Substitutions in an antibody Fv modelled against an ACT domain-containing protein

The target was an ACT domain-containing protein from Burkholderiales.

Target sequence: APERVLQTTWSADVLGGRGASVYPVDLMIEATDRQGLLRDISEVFAREKINVVGVKTQSRRTAAFMQFTVEVSNSAQVQRACTLLGEVSGVVRAGRKA

Starting Fv: VH: EVKLHQSGAELVNPGASVKISCKAPGYTDGYRWFEWVKQRPGHGLEWIGEIDAGIGVTNYNEKFKDKATFTADTSSNTAYMQLSSLTSDDSAVYYCAKDDWEYWGQGTTVTVSS VL: DIELTQSPSSMYASLGERVTITCKASQDLIFLVNWFQQKPGKSPKTLIYHANNLKDGVPSRFSGSGSGQDYSLIISSLEFEDMGIYYCLQFLQKPTTFGGGTKLELK

The two are predicted to dock like this:
């Protein structure tokens, strides 16, 4: 089984001064690892105007397992982001952490 | 090359309002966000905020939330920024940008005089 | 807010010289950084998007590199038309923030 290495980043701005109500959500992404995977995933969040405030990644052999902590306003935003993430080359599945 | 076209320079009195336009010819409906930036000597570049020209969703920099108001016209792919209650601190060059900052407008100079 | 620190703030360089401009972020940008050039009185012109992608129409002497918190713009062989001010910007988190700029002048 692949080994997972977790790396956590926390932004000081997550809780302050950002206007309308956003809340953090953890998204889990499993993918076939490749060059440019992380950038392609982060681009989805940037284009959807979703702040990324944390990321944990692990790559083992050909697999990548990622947890993104993102700020969202509603569940529709999460659902759309996950749909778009599933369209990224190499992504096997993407969804909200249960 | 795609260029964003902004409205012309404005010379305005303190306390007035000005509305700047930014038109993006030839774009598809797939990514409709417009960005707005203020540039002054000694203050660098400052992000004012953004609008999705298709559905009208906005995000404002807290610093500018009481100064700027964004609107858009989807049919003409044009975004607007209104600056209100103008003071000398609002004298600057204002830029729009699009497509994850790949394209920039030519800038609109606003000069607030009394 | 994510802070971007550009180095140097200004520099002189000779034609044909390799020029490197750096942008250090207060946190990982996950490649969501662009580089643009601004000449006096002119609008910004994007050179590099998403850390290392050369925008169509930009000369191949320009390139971008880096990851995490550290990104660079490289001009492999300086040309006269490359004089101006260079900026990085990040769009990982709102508010979008900009580097302070690097003024590049001919020696």
């Amino acid at each position: 089984a692949p080994e997972r290495v977790l790396q956590t980043t926390w932004s000081a701005d997550v809780l302050g001064g950002r206007g309308a109500s956003v809340y953090p959500v953890d998204l889990m992404i499993e993918a076939t690892d490749r060059q440019g995977l992380l950038r392609d995933i982060s681009e989805v969040f940037a284009r959807e105007k979703i702040n990324v405030v944390g990321v944990k990644t692990q790559s083992r052999r050909t697999a990548a397992f990622m947890q993104f902590t993102v700020e969202v306003s509603n569940s529709a935003q999460v659902q759309r982001a996950c749909t778009l993430l599933g369209e990224v080359s190499g992504v096997v599945r993407a969804g909200r952490k249960a | 090359e795609v260029k964003l076209h902004q409205s012309g320079a404005e010379l305005v009195n303190p306390g007035a309002s000005v509305k700047i336009s930014c038109k993006a010819p030839g774009y598809t409906d797939g990514y409709r966000w417009f960005e707005w930036v203020k540039q002054r000597p000694g203050h660098g570049l400052e992000w004012i905020g953004e609008i999705d020209a298709g559905i009208g969703v906005t995000n404002y920099n807290e610093k500018f939330k009481d100064k700027a108001t964004f609107t858009a016209d989807t049919s003409s792919n044009t975004a607007y920024m209104q600056l209100s209650s103008l003071t000398s601190d609002d004298s600057a060059v204002y830029y729009c940008a699009k497509d994850d900052w790949e394209y920039w407008g030519q800038g609109t100079t606003v000069t607030v005089s009394s | 807010d994510i802070e971007l620190t550009q180095s140097p703030s200004s520099m002189y360089a000779s034609l044909g010289e390799r020029v490197t401009i750096t942008c250090k972020a207060s946190q990982d940008l996950i490649f969501l950084v662009n580089w643009f050039q601004q000449k006096p009185g002119k609008s910004p012109k994007t050179l590099i998007y998403h850390a290392n992608n050369l925008k169509d129409g930009v000369p191949s002497r320009f390139s971008g590199s880096g990851s995490g918190q550290d990104y660079s713009l490289i001009i492999s062989s300086l040309e006269f038309e490359d004089m101006g001010i260079y900026y990085c910007l990040q769009f990982l988190q709102k508010p979008t923030t900009f580097g302070g700029g690097t003024k590049l002048e001919l020696k």

All structures and effects on binding were computed predictions rather than measurements.

1. The first candidate carried H:D100->Q/L:V33->L (H: and L: mark the sequentially numbered heavy and light chains; target residues have no prefix). H:D100 had formed a salt bridge with R47 but lay near the like-charged E43, while L:V33 had no steady contact. The pair was predicted to boost binding and became the working design. In a shifted pose, H:Q100 only grazed E43, A46 and R47, L:L33 stayed out of contact, and L:H50 gained packing against R39. Relief of repulsion may have outweighed the lost salt bridge, although neither substitution was tested alone.

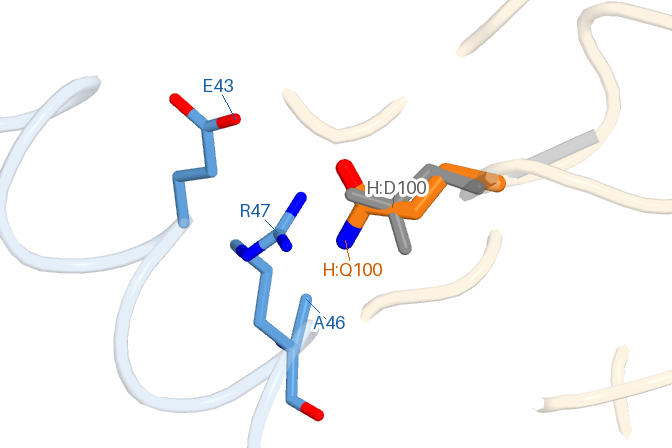
H:D100->Q beside E43, A46 and R47, with the old side chain gray, the new one orange and target residues blue. Each close-up shows one of several predicted models, with close polar atoms joined by dashes; the text goes by what most predictions agree on, which may be fewer bonds.

2. H:E50->I/L:F31->D replaced a CDR-H2 glutamate that packed and formed a salt bridge with K49, and a CDR-L1 ring that rested on R39. Predicted binding was greatly diminished, and no reliable pose emerged. Isoleucine cannot balance the charge of K49, a plausible cause, but losing the ring may also have mattered.

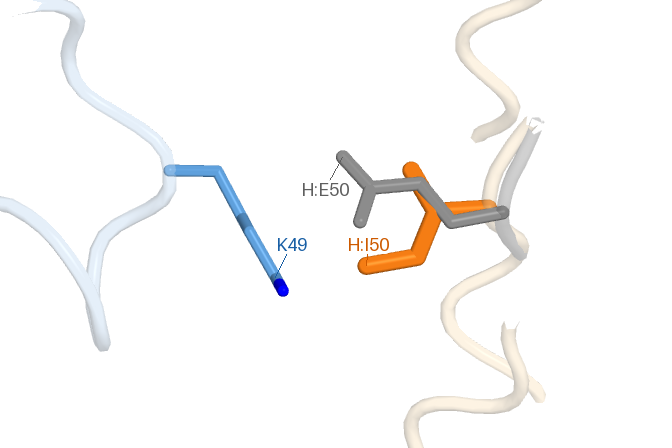
H:E50->I overlaid on the earlier pose, with K49.

3. In H:N59->D/L:I30->M/L:F31->V/L:K94->R, the original H:N59 had brushed K49, L:I30 had packed against L38, S42 and V55, L:F31 had met R39, and L:K94 had hydrogen-bonded to N51 and the K49 backbone. This candidate was predicted to diminish binding. H:D59 formed a salt bridge with R18, L:M30 traded V55 for V52 and F68, and L:V31 still met R39. L:R94 kept the hydrogen bonds but placed positive charge near R18, and L:H50 lost its packing against E43. Repulsion or altered packing may have outweighed the new salt bridge.

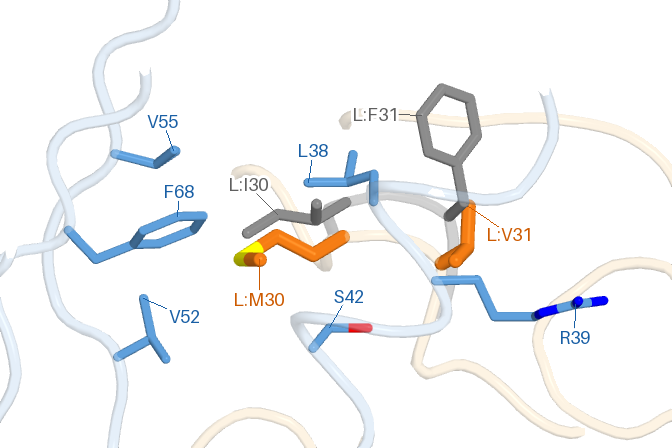
L:I30->M/L:F31->V with L38, R39, S42, V52, V55 and F68.

4. H:W33->D/L:I30->N/L:K94->S/L:T96->M changed the CDR-H1 tryptophan lying against K49, the isoleucine on L38, S42 and V55, the lysine bonded to K49 and N51, and a CDR-L3 threonine without steady contact. Modelled binding diminished sharply, and the Fv could not be placed with confidence. Loss of nonpolar packing at separate sites was a likely contributor.

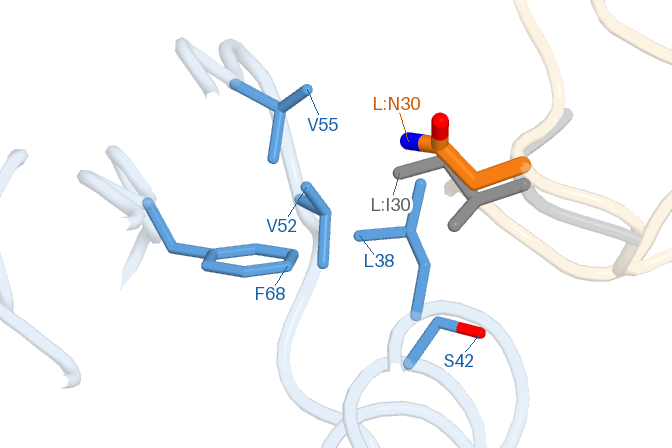
L:I30->N on the earlier pose, with L38, S42, V52, V55 and F68.

5. L:I30->S altered only the CDR-L1 isoleucine, which spanned helix residues L38 and S42 and strand residue V55, with a backbone hydrogen bond to S42. It was predicted to diminish binding greatly, leaving no dependable pose. Because serine retains the same backbone groups, the result suggested that the hydrophobic side chain was what this patch required.

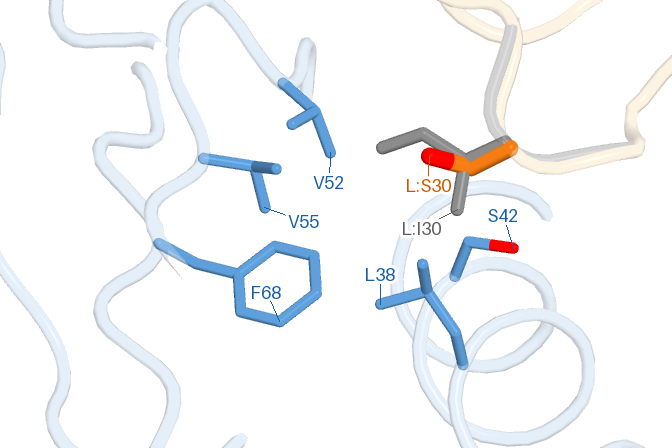
L:I30->S on the earlier pose, among L38, S42, V52, V55 and F68.

6. L:F91->Y added a hydroxyl to the CDR-L3 ring that lay against helix residue A46. The substitution boosted predicted binding and entered the working design. L:Y91 still covered A46, while L:H50 and L:N53 in CDR-L2 gained hydrogen bonds to R39. The hydroxyl itself made no new bond to the target, so it may have acted by settling the neighboring loop.

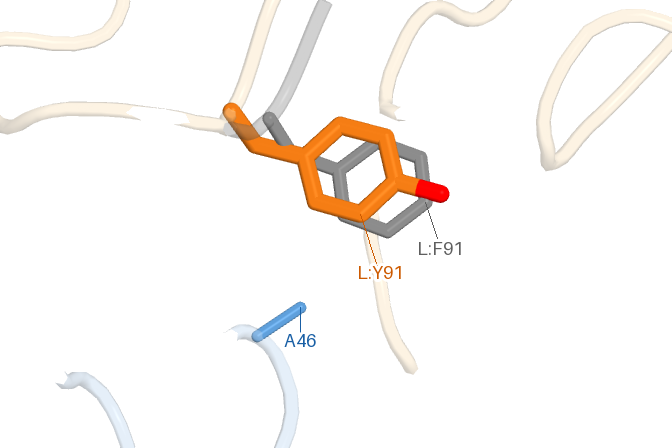
L:F91->Y with A46.

7. H:G30->A added a methyl group at a CDR-H1 position with no persistent target contact. Predicted binding was essentially unchanged, and glycine was kept. The alanine likewise found no partner, consistent with a position at the margin of the interface.

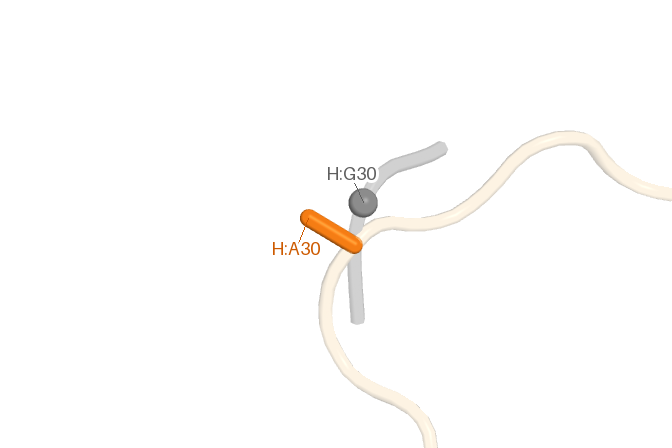
H:G30->A, with no target residue near enough to draw.

8. H:Y31->T/L:L32->G shortened a tyrosine that packed against R47 and hydrogen-bonded to K49, and removed a leucine side chain covering S42 and A46. Computed binding was strongly diminished, with no credible pose. Both substitutions probably withdrew packing from the target helix, and glycine may also have loosened CDR-L1.

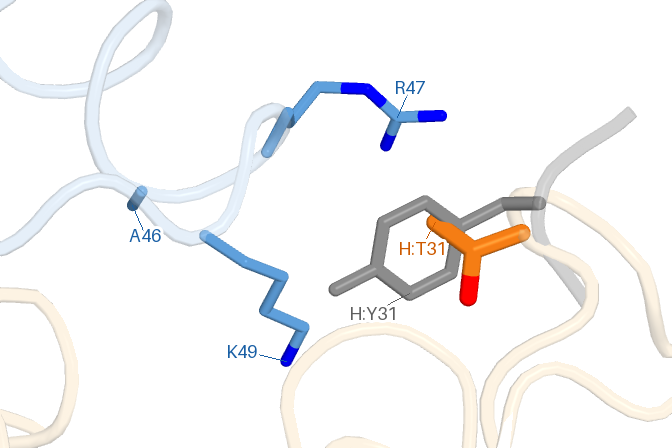
H:Y31->T on the earlier pose, with A46, R47 and K49.

9. The next candidate was H:E35->P/L:I30->Q/L:L92->F/L:P95->E. H:E35 had formed a salt bridge with K49, L:I30 had covered L38, S42 and V55, L:L92 had packed against V52, and L:P95 had lacked a steady partner. The set was predicted to diminish binding severely. In a shifted pose, H:P35 no longer engaged K49, L:Q30 lost V55, and L:F92 left V52 to skim S42 and A46. L:L32 also lost A46. New hydrogen bonds from L:E95 to N51 and from L:H50 to E43 apparently could not make up for the missing charge pairing and nonpolar contacts.

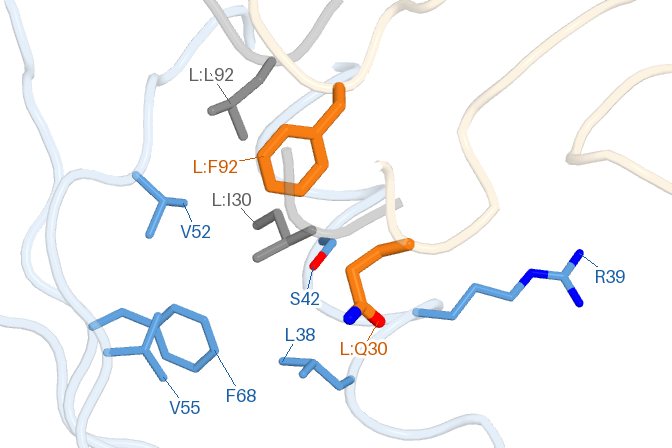
L:I30->Q/L:L92->F with L38, R39, S42, V52, V55 and F68.

10. L:K94->Y replaced the CDR-L3 lysine that hydrogen-bonded to N51, to the K49 backbone and, through its own backbone, to R18. Binding was predicted to diminish. The pose moved, with L:Y94 packing against R18 and N51 and H:N59 also meeting R18. Of the hydrogen bonds at this position, only that from the backbone to N51 survived. These target loops seemed better served by the polar tip of lysine than by added aromatic surface.

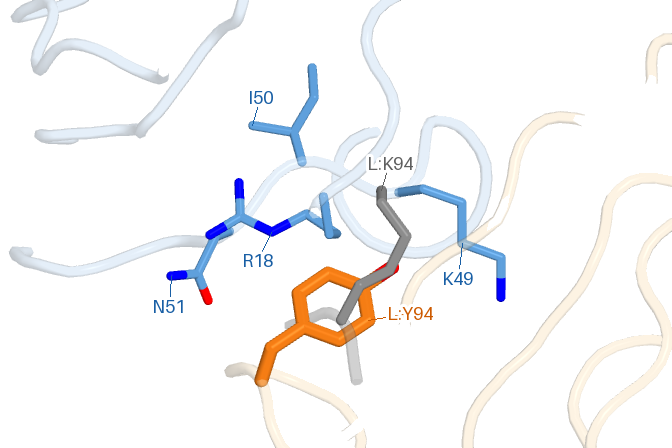
L:K94->Y with R18, K49, I50 and N51.

11. H:D29->K/H:I55->L/H:D99->G/L:Q27->V changed a residue in each heavy-chain CDR, none in steady contact, and a CDR-L1 glutamine that grazed V52. The combination was predicted to boost binding and became the working design. The pose shifted, yet none of the new residues held a contact with the target, so their contacts did not explain the gain. Altered loop shape or overall charge remained possible causes.

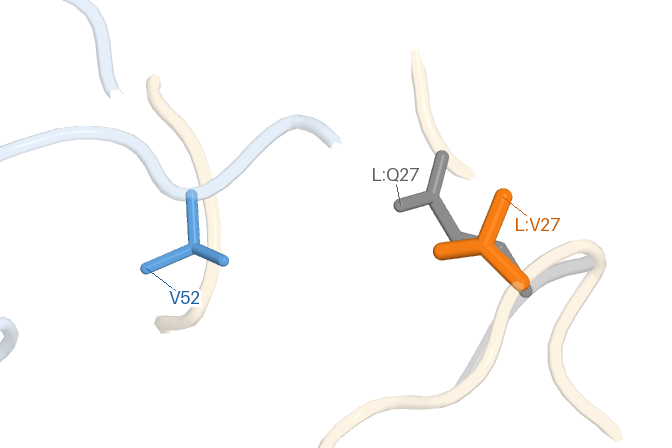
L:Q27->V with V52.

12. H:E50->D shortened by one methylene the glutamate that packed against K49 and paired with its charge. Predicted binding diminished greatly, and the pose became uncertain. Since the negative charge was preserved, the reach and geometry of glutamate were probably needed to engage the lysine.

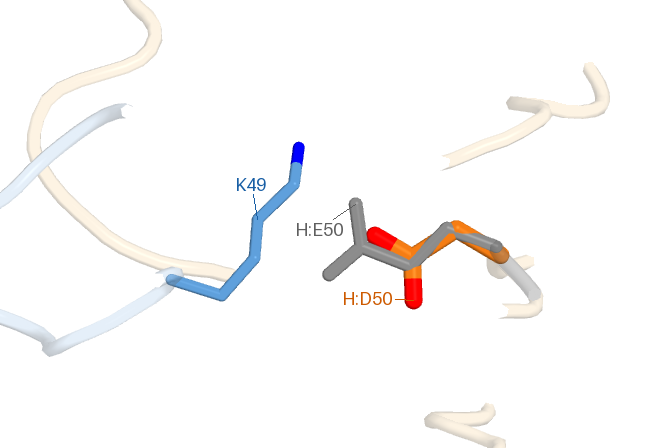
H:E50->D on the earlier pose, beside K49.

13. H:W33->N/L:K94->S exchanged the tryptophan against K49 and the lysine bonded to N51 and the K49 backbone for smaller polar residues. The pair was predicted to diminish binding markedly. H:N33 still touched K49 in a shifted pose, but L:S94 kept only its backbone bond to N51. H:Y31 lost its hydrogen bond to K49, and H:E50 its packing there, suggesting that the residues around this target lysine depended on one another.

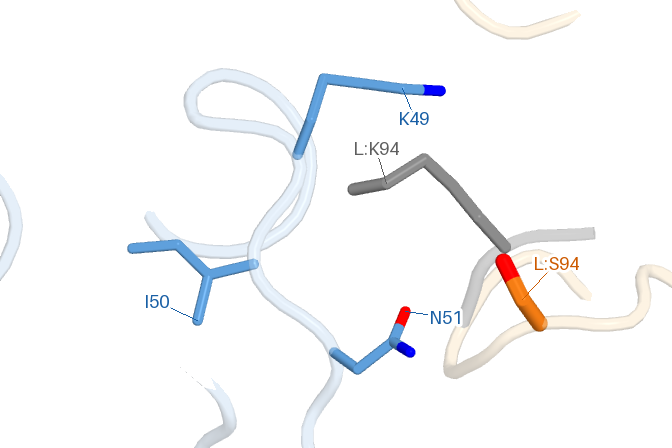
L:K94->S with K49, I50 and N51.

14. In H:G30->M/H:Y31->R/H:E50->V/H:T58->I, the original H:G30 and H:T58 had lightly touched R47 and R18, respectively. H:Y31 had engaged R47 and K49, and H:E50 had paired with K49. Modelled binding was much diminished, and no trustworthy pose was found. Removing an acid and adding an arginine beside basic target residues was probably unfavorable, though the individual effects could not be separated.

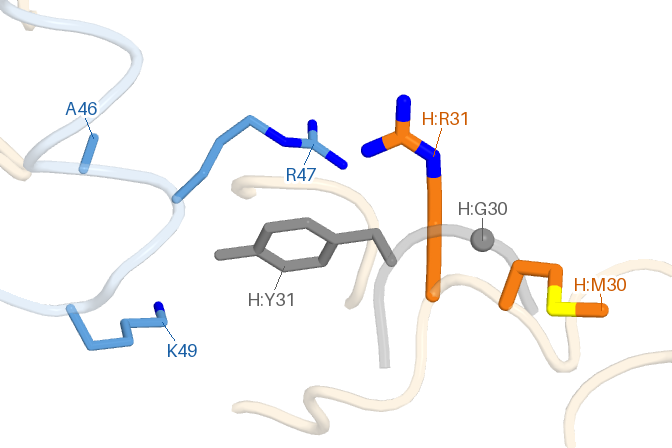
H:G30->M/H:Y31->R on the earlier pose, with A46, R47 and K49.

15. H:T58->S/L:L32->F/L:A51->D/L:Y91->N altered the threonine grazing R18, the leucine on S42 and A46, a CDR-L2 alanine without steady contact, and the tyrosine on A46. The candidate was predicted to diminish binding steeply and gave no reliable complex. Enlarging one neighbor of A46 while making another small and polar may have spoiled the fit against the helix.

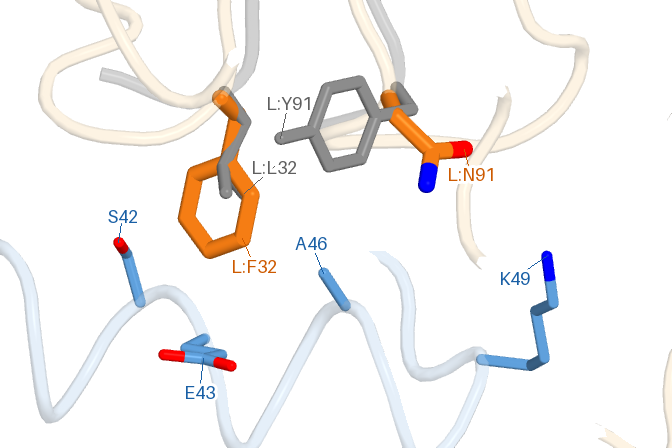
L:L32->F/L:Y91->N on the earlier pose, with S42, E43, A46 and K49.

16. H:Q100->A/L:K94->P replaced the CDR-H3 glutamine that skimmed A46, R47 and K49, and the lysine bonded to K49 and N51. Computed binding diminished greatly, with the pose left unresolved. Proline lacks both a backbone amide hydrogen and the lysine amine, so it plausibly broke the bonds to this loop, although a contribution from H:Q100->A could not be excluded.

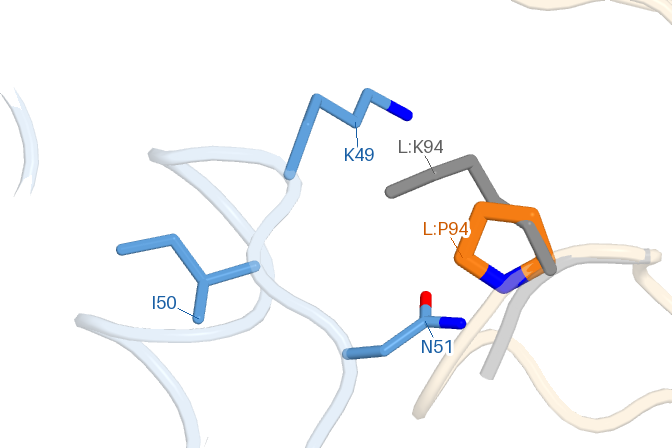
L:K94->P on the earlier pose, with K49, I50 and N51.

The best design was candidate 11, which carried H:D29->K/H:I55->L/H:D99->G/H:D100->Q/L:Q27->V/L:V33->L/L:F91->Y. Together these substitutions were predicted to boost binding greatly over the starting Fv, and the interface was modelled with confidence.

Final Fv: VH: EVKLHQSGAELVNPGASVKISCKAPGYTKGYRWFEWVKQRPGHGLEWIGEIDAGLGVTNYNEKFKDKATFTADTSSNTAYMQLSSLTSDDSAVYYCAKGQWEYWGQGTTVTVSS VL: DIELTQSPSSMYASLGERVTITCKASVDLIFLLNWFQQKPGKSPKTLIYHANNLKDGVPSRFSGSGSGQDYSLIISSLEFEDMGIYYCLQYLQKPTTFGGGTKLELK

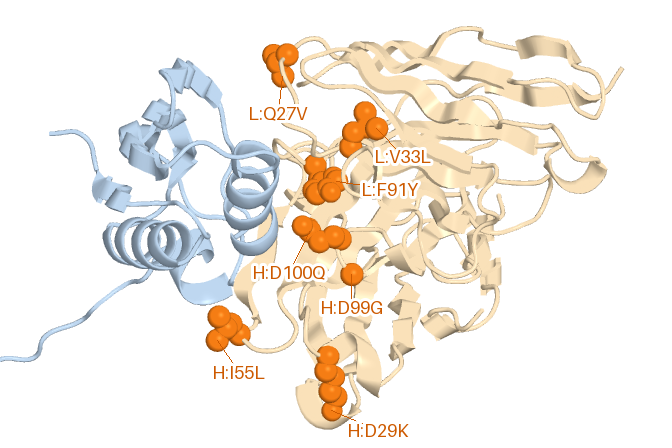
The whole final complex, with the target pale blue, the Fv pale orange and side chains that differ from the start as orange spheres.

Overall, the predictions favored a binder that surrounded K49 with the aromatic H:Y31 and H:W33 and the acidic H:E35 and H:E50, the last needing the full length of glutamate. Along the target helix and the neighboring V52 and V55, they favored hydrophobic side chains at L:I30, L:F31, L:L32 and L:L92, with tyrosine preferred to phenylalanine at L:91 over A46. Polar contacts completed the site: L:H50, L:N52 and L:N53 bonded to R39, L:Q93 to the V52 backbone, and L:K94 to N51 and the K49 backbone. Single substitutions supported the preferences at H:50, L:30, L:91 and L:94, whereas the others rested on contacts or combined changes. The predictions argued against shortening or neutralizing the partners of K49, placing polar residues at L:30 and replacing L:K94, and, more tentatively, against putting like charges near E43 or R18.